# Side-chain choices in a minibinder against an Aquimarina cupin protein

The target is a cupin domain-containing protein from Aquimarina, possibly a single domain of the full protein.

Target sequence: MKQQLFYNPINKESIRILKNAVEAGAERIVIEVKLGPNGGNPIHYHKKITEHFFPLEGTLGLHFNGKEVNLNPGEDLAVLPYDNHRFYNPSKAEFISFKVIITPPIESFEWFLKAQFGLVNDGRVFSALQLPKNPLHLLVLLKWGDTQTKSIFYSLAQPLLKLGYIIAKIFGVERKLKLRHC

Its binding site combines largely hydrophobic helical surfaces with neighboring loops. The 63-residue binder meets this site with two helices and a terminal loop.

Starting binder: MPFFKREDDGDITLAELFELFFRLALQYPEDSPEYLEMAEEAEDVFAEKLAGLYALVIKFVIN

Backbone model:
């Protein structure tokens, strides 16, 4: 199995998929992340997956249900479904690295990981929050990544988000993203 | 010849886009080159119609 490196120059983030969702007998997805100074993602939660974080080099910052946690090598933290979280590099000068174990191994979450990096490298995201320039790409990524936000506006928008994803599927957007990046 | 371009260069409405898309979808097999080209054009038109709403969403998400 080829272990491809995915690199995002906007936030100096790299991932390598060490175990993928489609291998025979797959029980988990395992990724290794290297993250540049001040790097991180927005606060969100997932409905279906657990993300278990293991720092490898440096201190990993985690927002975890309203609390800020610093993890050092030898420590770990499991983010369960519905846990509101973000990861970040609290260092302004040094790269950090960490491992993430994702269970269950949902294939569409792997598509999300690959497509997000693919869109960045195609120049198809805005640099702020790295939102896709094409809203139909965003609708597909939100579905694939099981990406949820604790917001009344997000909750009220759910029927429209579902309709938008169906429209994106009808126009072949999901198929194109899979063929291009996955 | 574009599938969703009006001859008068007027903007196609969302209602016109969907009505025409489903009418054309009956003419072409889903795996045909014509269907794929039509679907790609429909995607572009729909994304363009959403541009204003999406800009608003981005503004709220960033702020």
């Amino acid at each position: 199995m080829k272990q491809q490196l995915f690199y995002n120059p906007i936030n100096k983030e790299s991932i390598r998929i060490l175990k993928n969702a489609v291998e025979a007998g797959a029980e988990r997805i395992v990724i290794e992340v290297k993250l540049g100074p001040n790097g991180g993602n927005p606060i969100h939660y997932h409905k279906k997956i657990t993300e278990h974080f293991f720092p490898l080099e440096g201190t990993l910052g985690l927002h975890f249900n309203g609390k800020e946690v610093n993890l050092n090598p030898g420590e770990d933290l499991a983010v369960l479904p519905y846990d509101n979280h973000r990861f970040y590099n609290p260092s302004k000068a040094e790269f950090i690295s960490f491992k993430v174990i994702i269970t269950p191994p949902i294939e569409s979450f792997e598509w999300f990981l690959k497509a997000q990096f693919g869109l960045v490298n195609d120049g198809r995201v805005f640099s702020a929050l790295q939102l896709p320039k094409n809203p139909l790409h965003l609708l597909v990524l939100l579905k694939w990544g099981d990406t949820q936000t604790k917001s009344i506006f997000y909750s009220l928008a759910q029927p429209l988000l579902k309709l938008g994803y169906i429209i994106a599927k009808i126009f072949g957007v999901e198929r194109k993203l899979k063929l291009r990046h996955c | 010849m574009p599938f969703f371009k009006r001859e008068d260069d007027g903007d196609i409405t969302l209602a016109e886009l969907f009505e025409l898309f489903f009418r054309l979808a009956l003419q072409y097999p889903e795996d045909s080159p014509e269907y794929l080209e039509m679907a790609e054009e429909a995607e572009d038109v729909f994304a363009e119609k959403l541009a204003g709403l999406y800009a608003l969403v981005i503004k709220f998400v960033i702020n």

All structures and binding outcomes here are computational predictions; none comes from an assay. Each variant mutates the baseline, the best design so far. Residues numbered up to 63 below belong to the binder, and higher numbers to the target.

## 1. Y to W at position 54

This mutation in the second helix weakens predicted binding. Binder Y54 donates a hydrogen bond to the backbone of target P132 and rests against P135 and L138. Tryptophan is bulkier and lacks the hydroxyl, so it may disturb both interactions, though the variant cannot be placed reliably.

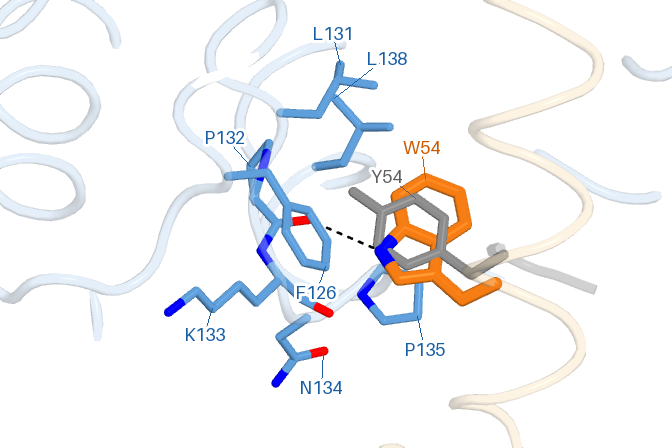
Y to W at position 54, with the old side chain gray, the new one orange, and target residues including P132, P135 and L138 blue. Here and below, any dashes link polar atoms that lie close in one sampled model; the text follows the consensus of the predictions, so the two can differ.

## 2. E to Q at position 43

The variant ranks far lower. Binder E43, on the second helix, hydrogen-bonds to target N134, forms a salt bridge with K176, and touches L136, F171 and V173. Glutamine keeps the shape but removes the charge, and no dependable pose emerges. The salt bridge is the likely loss.

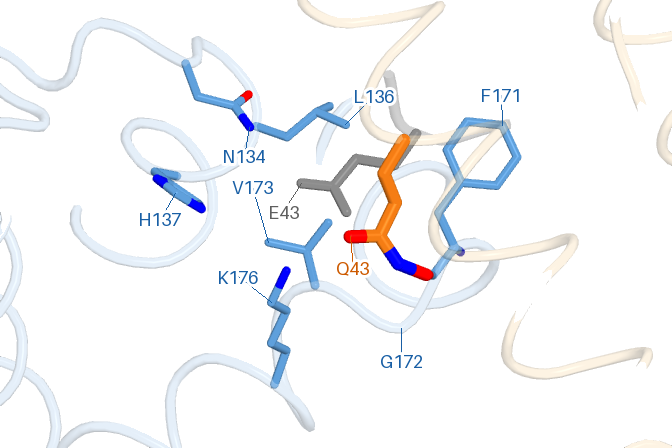
E to Q at position 43, near target N134, V173 and K176.

## 3. F to Y at position 18

Predicted binding is much weaker. Binder F18, on the first helix, lies against target I167 and F171. With tyrosine the binding mode is uncertain. Burying a hydroxyl without a hydrogen-bond partner is costly, which may be the problem on this nonpolar patch.

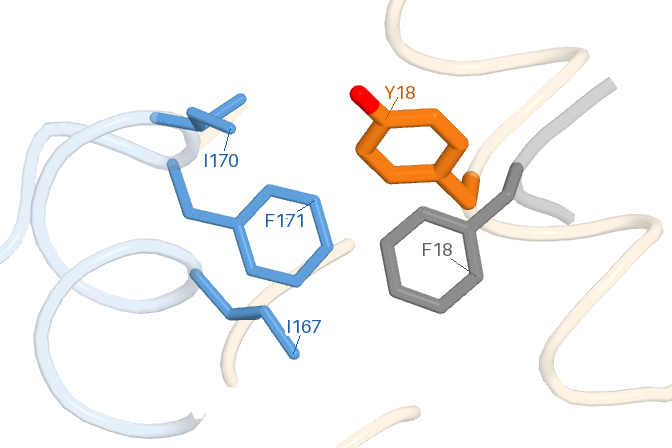
F to Y at position 18, beside target I167, I170 and F171.

## 4. L to V at position 50

This variant ranks higher and becomes the baseline. Binder L50, on the second helix, sits against target P135, which the shorter valine only grazes. Elsewhere, binder E43 gains a hydrogen bond to target H137. Less bulk may let the helix settle more favorably.

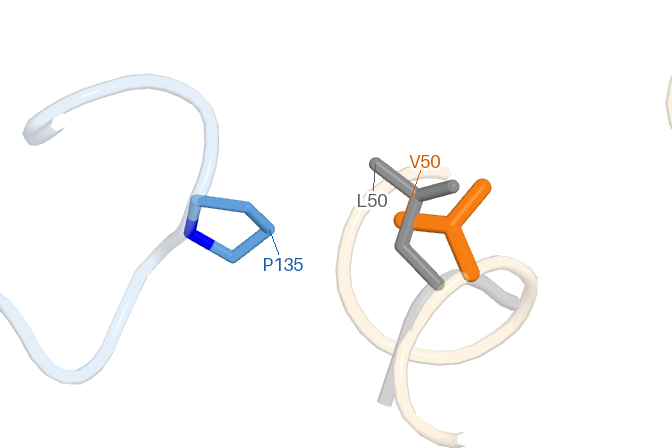
L to V at position 50, opposite target P135.

## 5. V to E at position 50

Glutamate is predicted to weaken binding greatly, so V50 stays. Valine's light contact with target P135 gives way to an unreliable pose. A longer, charged side chain probably suits this spot poorly, since proline offers nothing to offset the charge.

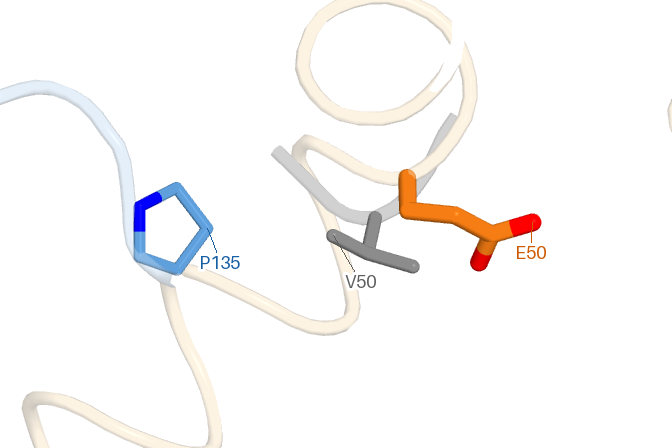
V to E at position 50, next to target P135.

## 6. F to Y at position 46

The variant ranks lower. Both rings reach from the second helix to target L136, I167 and F171, so the contacts alone do not explain the drop. The added hydroxyl may be unfavorable among these hydrophobic neighbors.

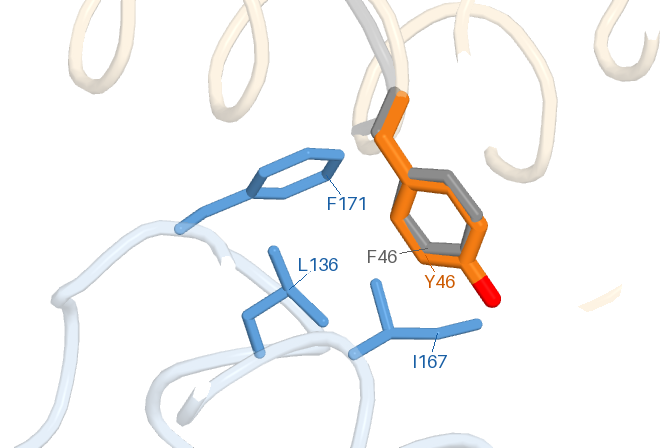
F to Y at position 46, among target L136, I167 and F171.

## 7. E to W at position 43

With tryptophan, predicted binding is far weaker. Baseline E43 hydrogen-bonds to target N134 and H137, pairs with K176 and touches V173. The variant has no trustworthy pose, plausibly because a large neutral ring crowds the site and cannot reproduce that polar network.

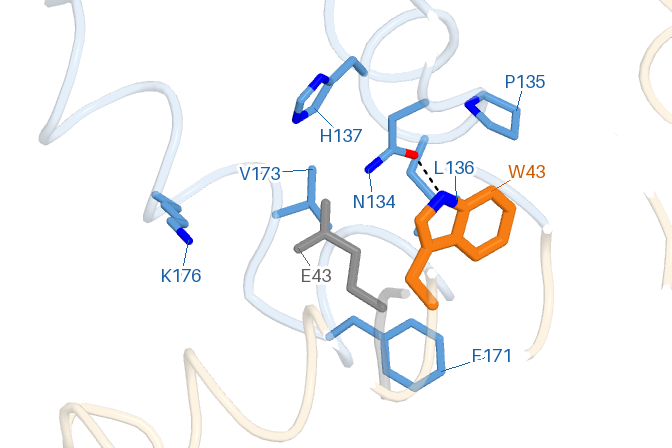
E to W at position 43, with target N134, H137 and K176.

## 8. E to Y at position 43

Tyrosine also ranks far below the baseline, and its placement is unresolved. Its hydroxyl can form hydrogen bonds, but probably sits too far out to replace those of glutamate, and it has no charge for target K176.

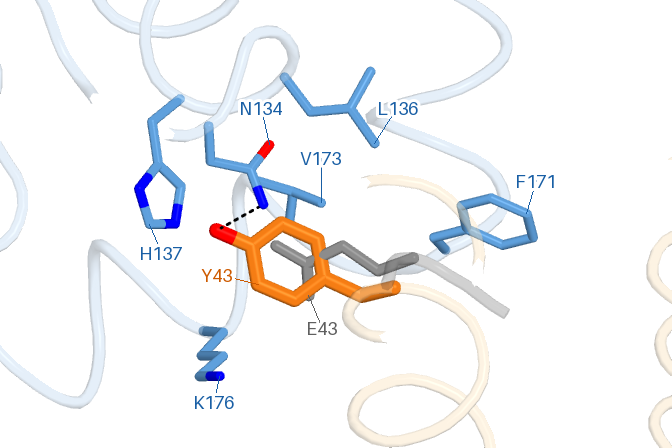
E to Y at position 43, facing target N134, H137 and K176.

## 9. A to Y at position 47

This second-helix mutation is predicted to weaken binding. Alanine touches target P135, while tyrosine also reaches N134. Binder Y54 and I62 gain contacts with target N134 and A128, respectively, but E43 loses its hydrogen bond to H137. The ring may shift the helix at a cost the added contacts cannot repay.

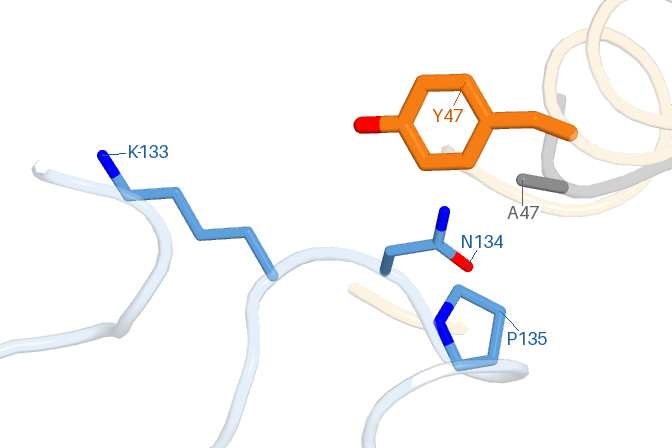
A to Y at position 47, alongside target K133, N134 and P135.

## 10. A to G at position 42

Predicted binding is essentially unchanged, and the baseline keeps alanine. Binder A42, on the second helix, rests on target F171, which glycine scarcely reaches. Binder A39 and E43 pick up contact with F171, while A47 loses P135. These changes may roughly cancel.

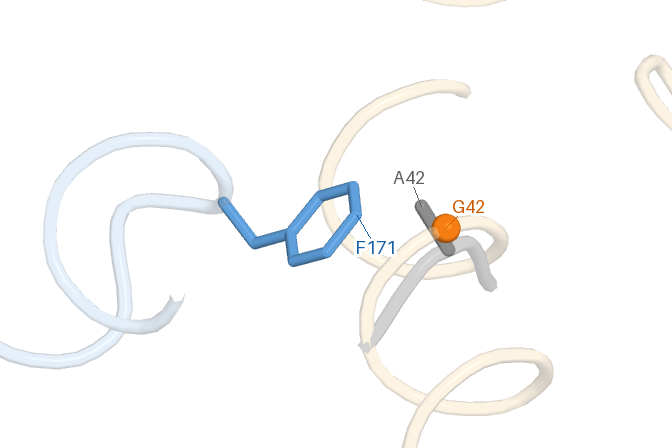
A to G at position 42, near target F171.

## 11. Y to F at position 35

The variant ranks lower. Binder Y35, on the second helix, only brushes target I170 and R175, and phenylalanine makes no consistent target contact. Such marginal interactions do not clearly explain the result.

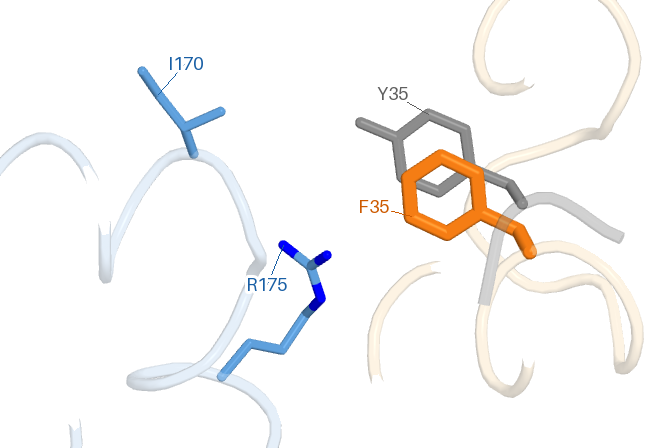
Y to F at position 35, with target I170 and R175.

## 12. Y to V at position 54

Predicted binding becomes much weaker, and no reliable pose is found. Valine cannot make tyrosine's hydrogen bond to target P132 and offers less surface to P135 and L138. Together with the tryptophan variant, this suggests a need for tyrosine's particular size and hydroxyl.

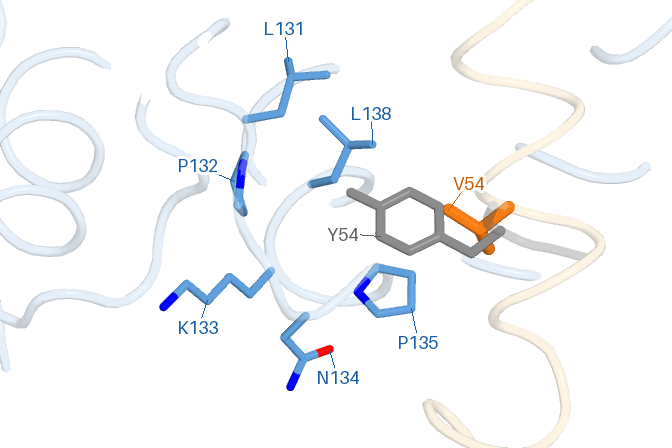
Y to V at position 54, beside target P132, P135 and L138.

## 13. E to T at position 43

Threonine ranks far higher and joins V50 in the baseline. Glutamate's links to target H137 and K176 disappear; T43 makes a backbone hydrogen bond with N134 and nestles against L136 and V173. Binder E40 and D44 gain salt bridges to target R124, and A47 shifts from P135 to N134. A compact residue may allow a better seating, whereas a long one seems tolerable only when its charge compensates.

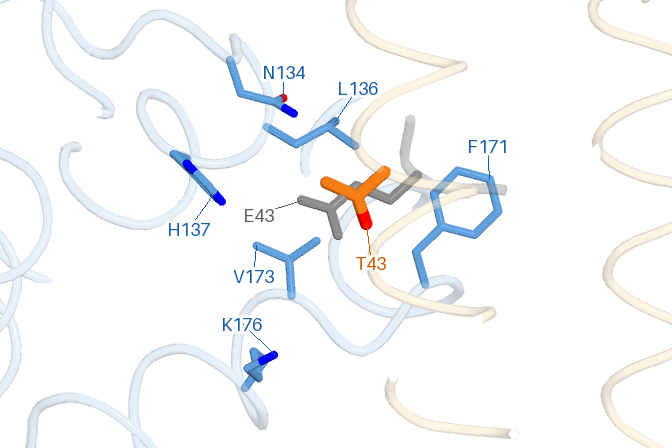
E to T at position 43, among target N134, L136, V173 and K176.

## 14. F to V at position 46

This mutation is predicted to weaken binding sharply. Binder F46 spans target L136, I167 and F171, whereas the valine variant has no well-defined placement. Valine is hydrophobic but probably too short to cover the patch.

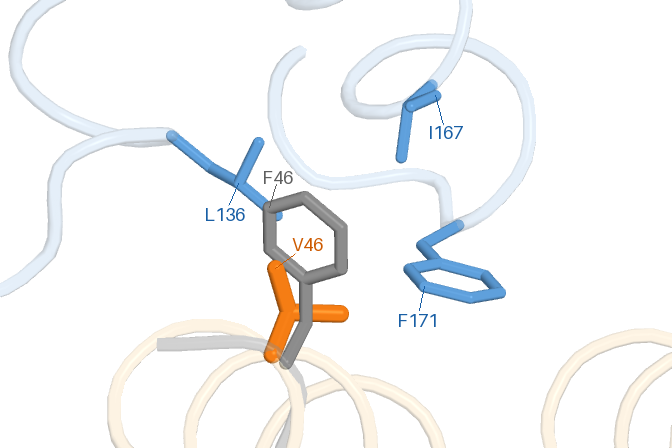
F to V at position 46, opposite target L136, I167 and F171.

## 15. T to Q at position 43

The variant ranks far lower. Threonine's fit against target N134, L136 and V173 is replaced by an uncertain pose. Glutamine has neither threonine's compactness nor glutamate's charge, which may explain why it trails both.

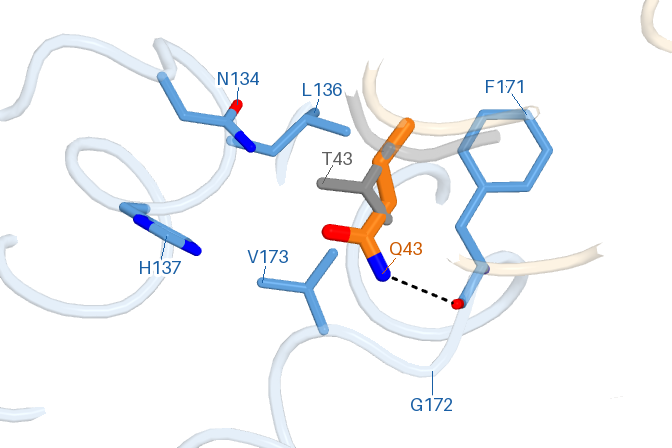
T to Q at position 43, near target N134, L136 and V173.

## 16. I to F at position 62

Predicted binding is stronger, and the mutation is kept. In the binder's terminal loop, I62 makes only glancing contact with target L129. Phenylalanine instead lies against L138, L142 and Y154, probably anchoring the tail on a hydrophobic surface. Binder Y54 loses a contact with target L131.

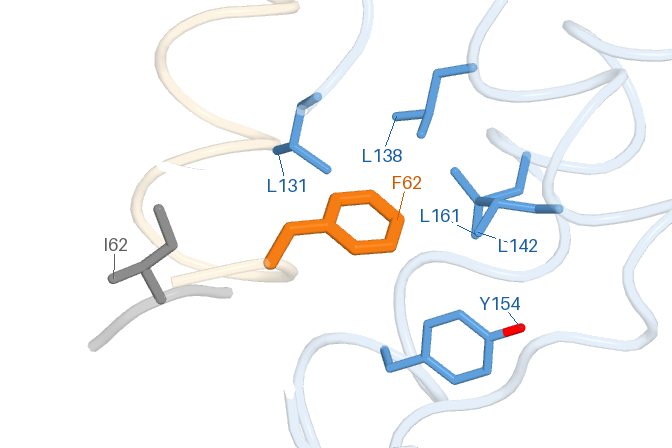
I to F at position 62, with the old binder overlaid on the new pose near target L138, L142 and Y154.

## The resulting design

The best design comes from variant 16 and carries T43, V50 and F62. It ranks far higher than the start, and its interface is predicted with confidence.

Final binder: MPFFKREDDGDITLAELFELFFRLALQYPEDSPEYLEMAEEATDVFAEKVAGLYALVIKFVFN

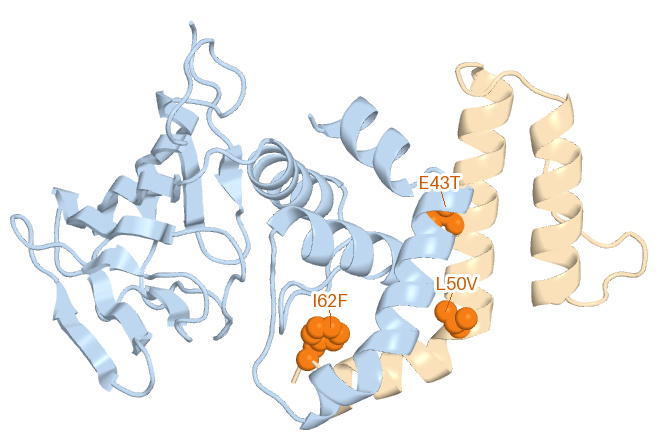
The whole final complex, with the target pale blue, the binder pale orange, and side chains that differ from the start as orange spheres.

## What this target wants from a binder

The predictions favor a nonpolar aromatic cluster, binder F18, F21, F22 and F46, over the patch around target I167, I170 and F171. They favor tyrosine at position 54, where it bonds to the backbone of target P132. At position 62 they prefer phenylalanine, which joins F60 and V61 in covering target L138, L142, F153 and Y154.

Near target N134, P135 and L136, compact residues rank best: threonine at 43, alanine at 47 and valine at 50. Binder E40 supplies negative charge to target R124 and K176 in the final model, although no variant tests it directly.

The predictions argue against hydroxyls at 18 and 46, valine at 46 and 54, tryptophan at 54, and phenylalanine in place of Y35. They also disfavor glutamine or large rings at 43, tyrosine at 47, and glutamate at 50.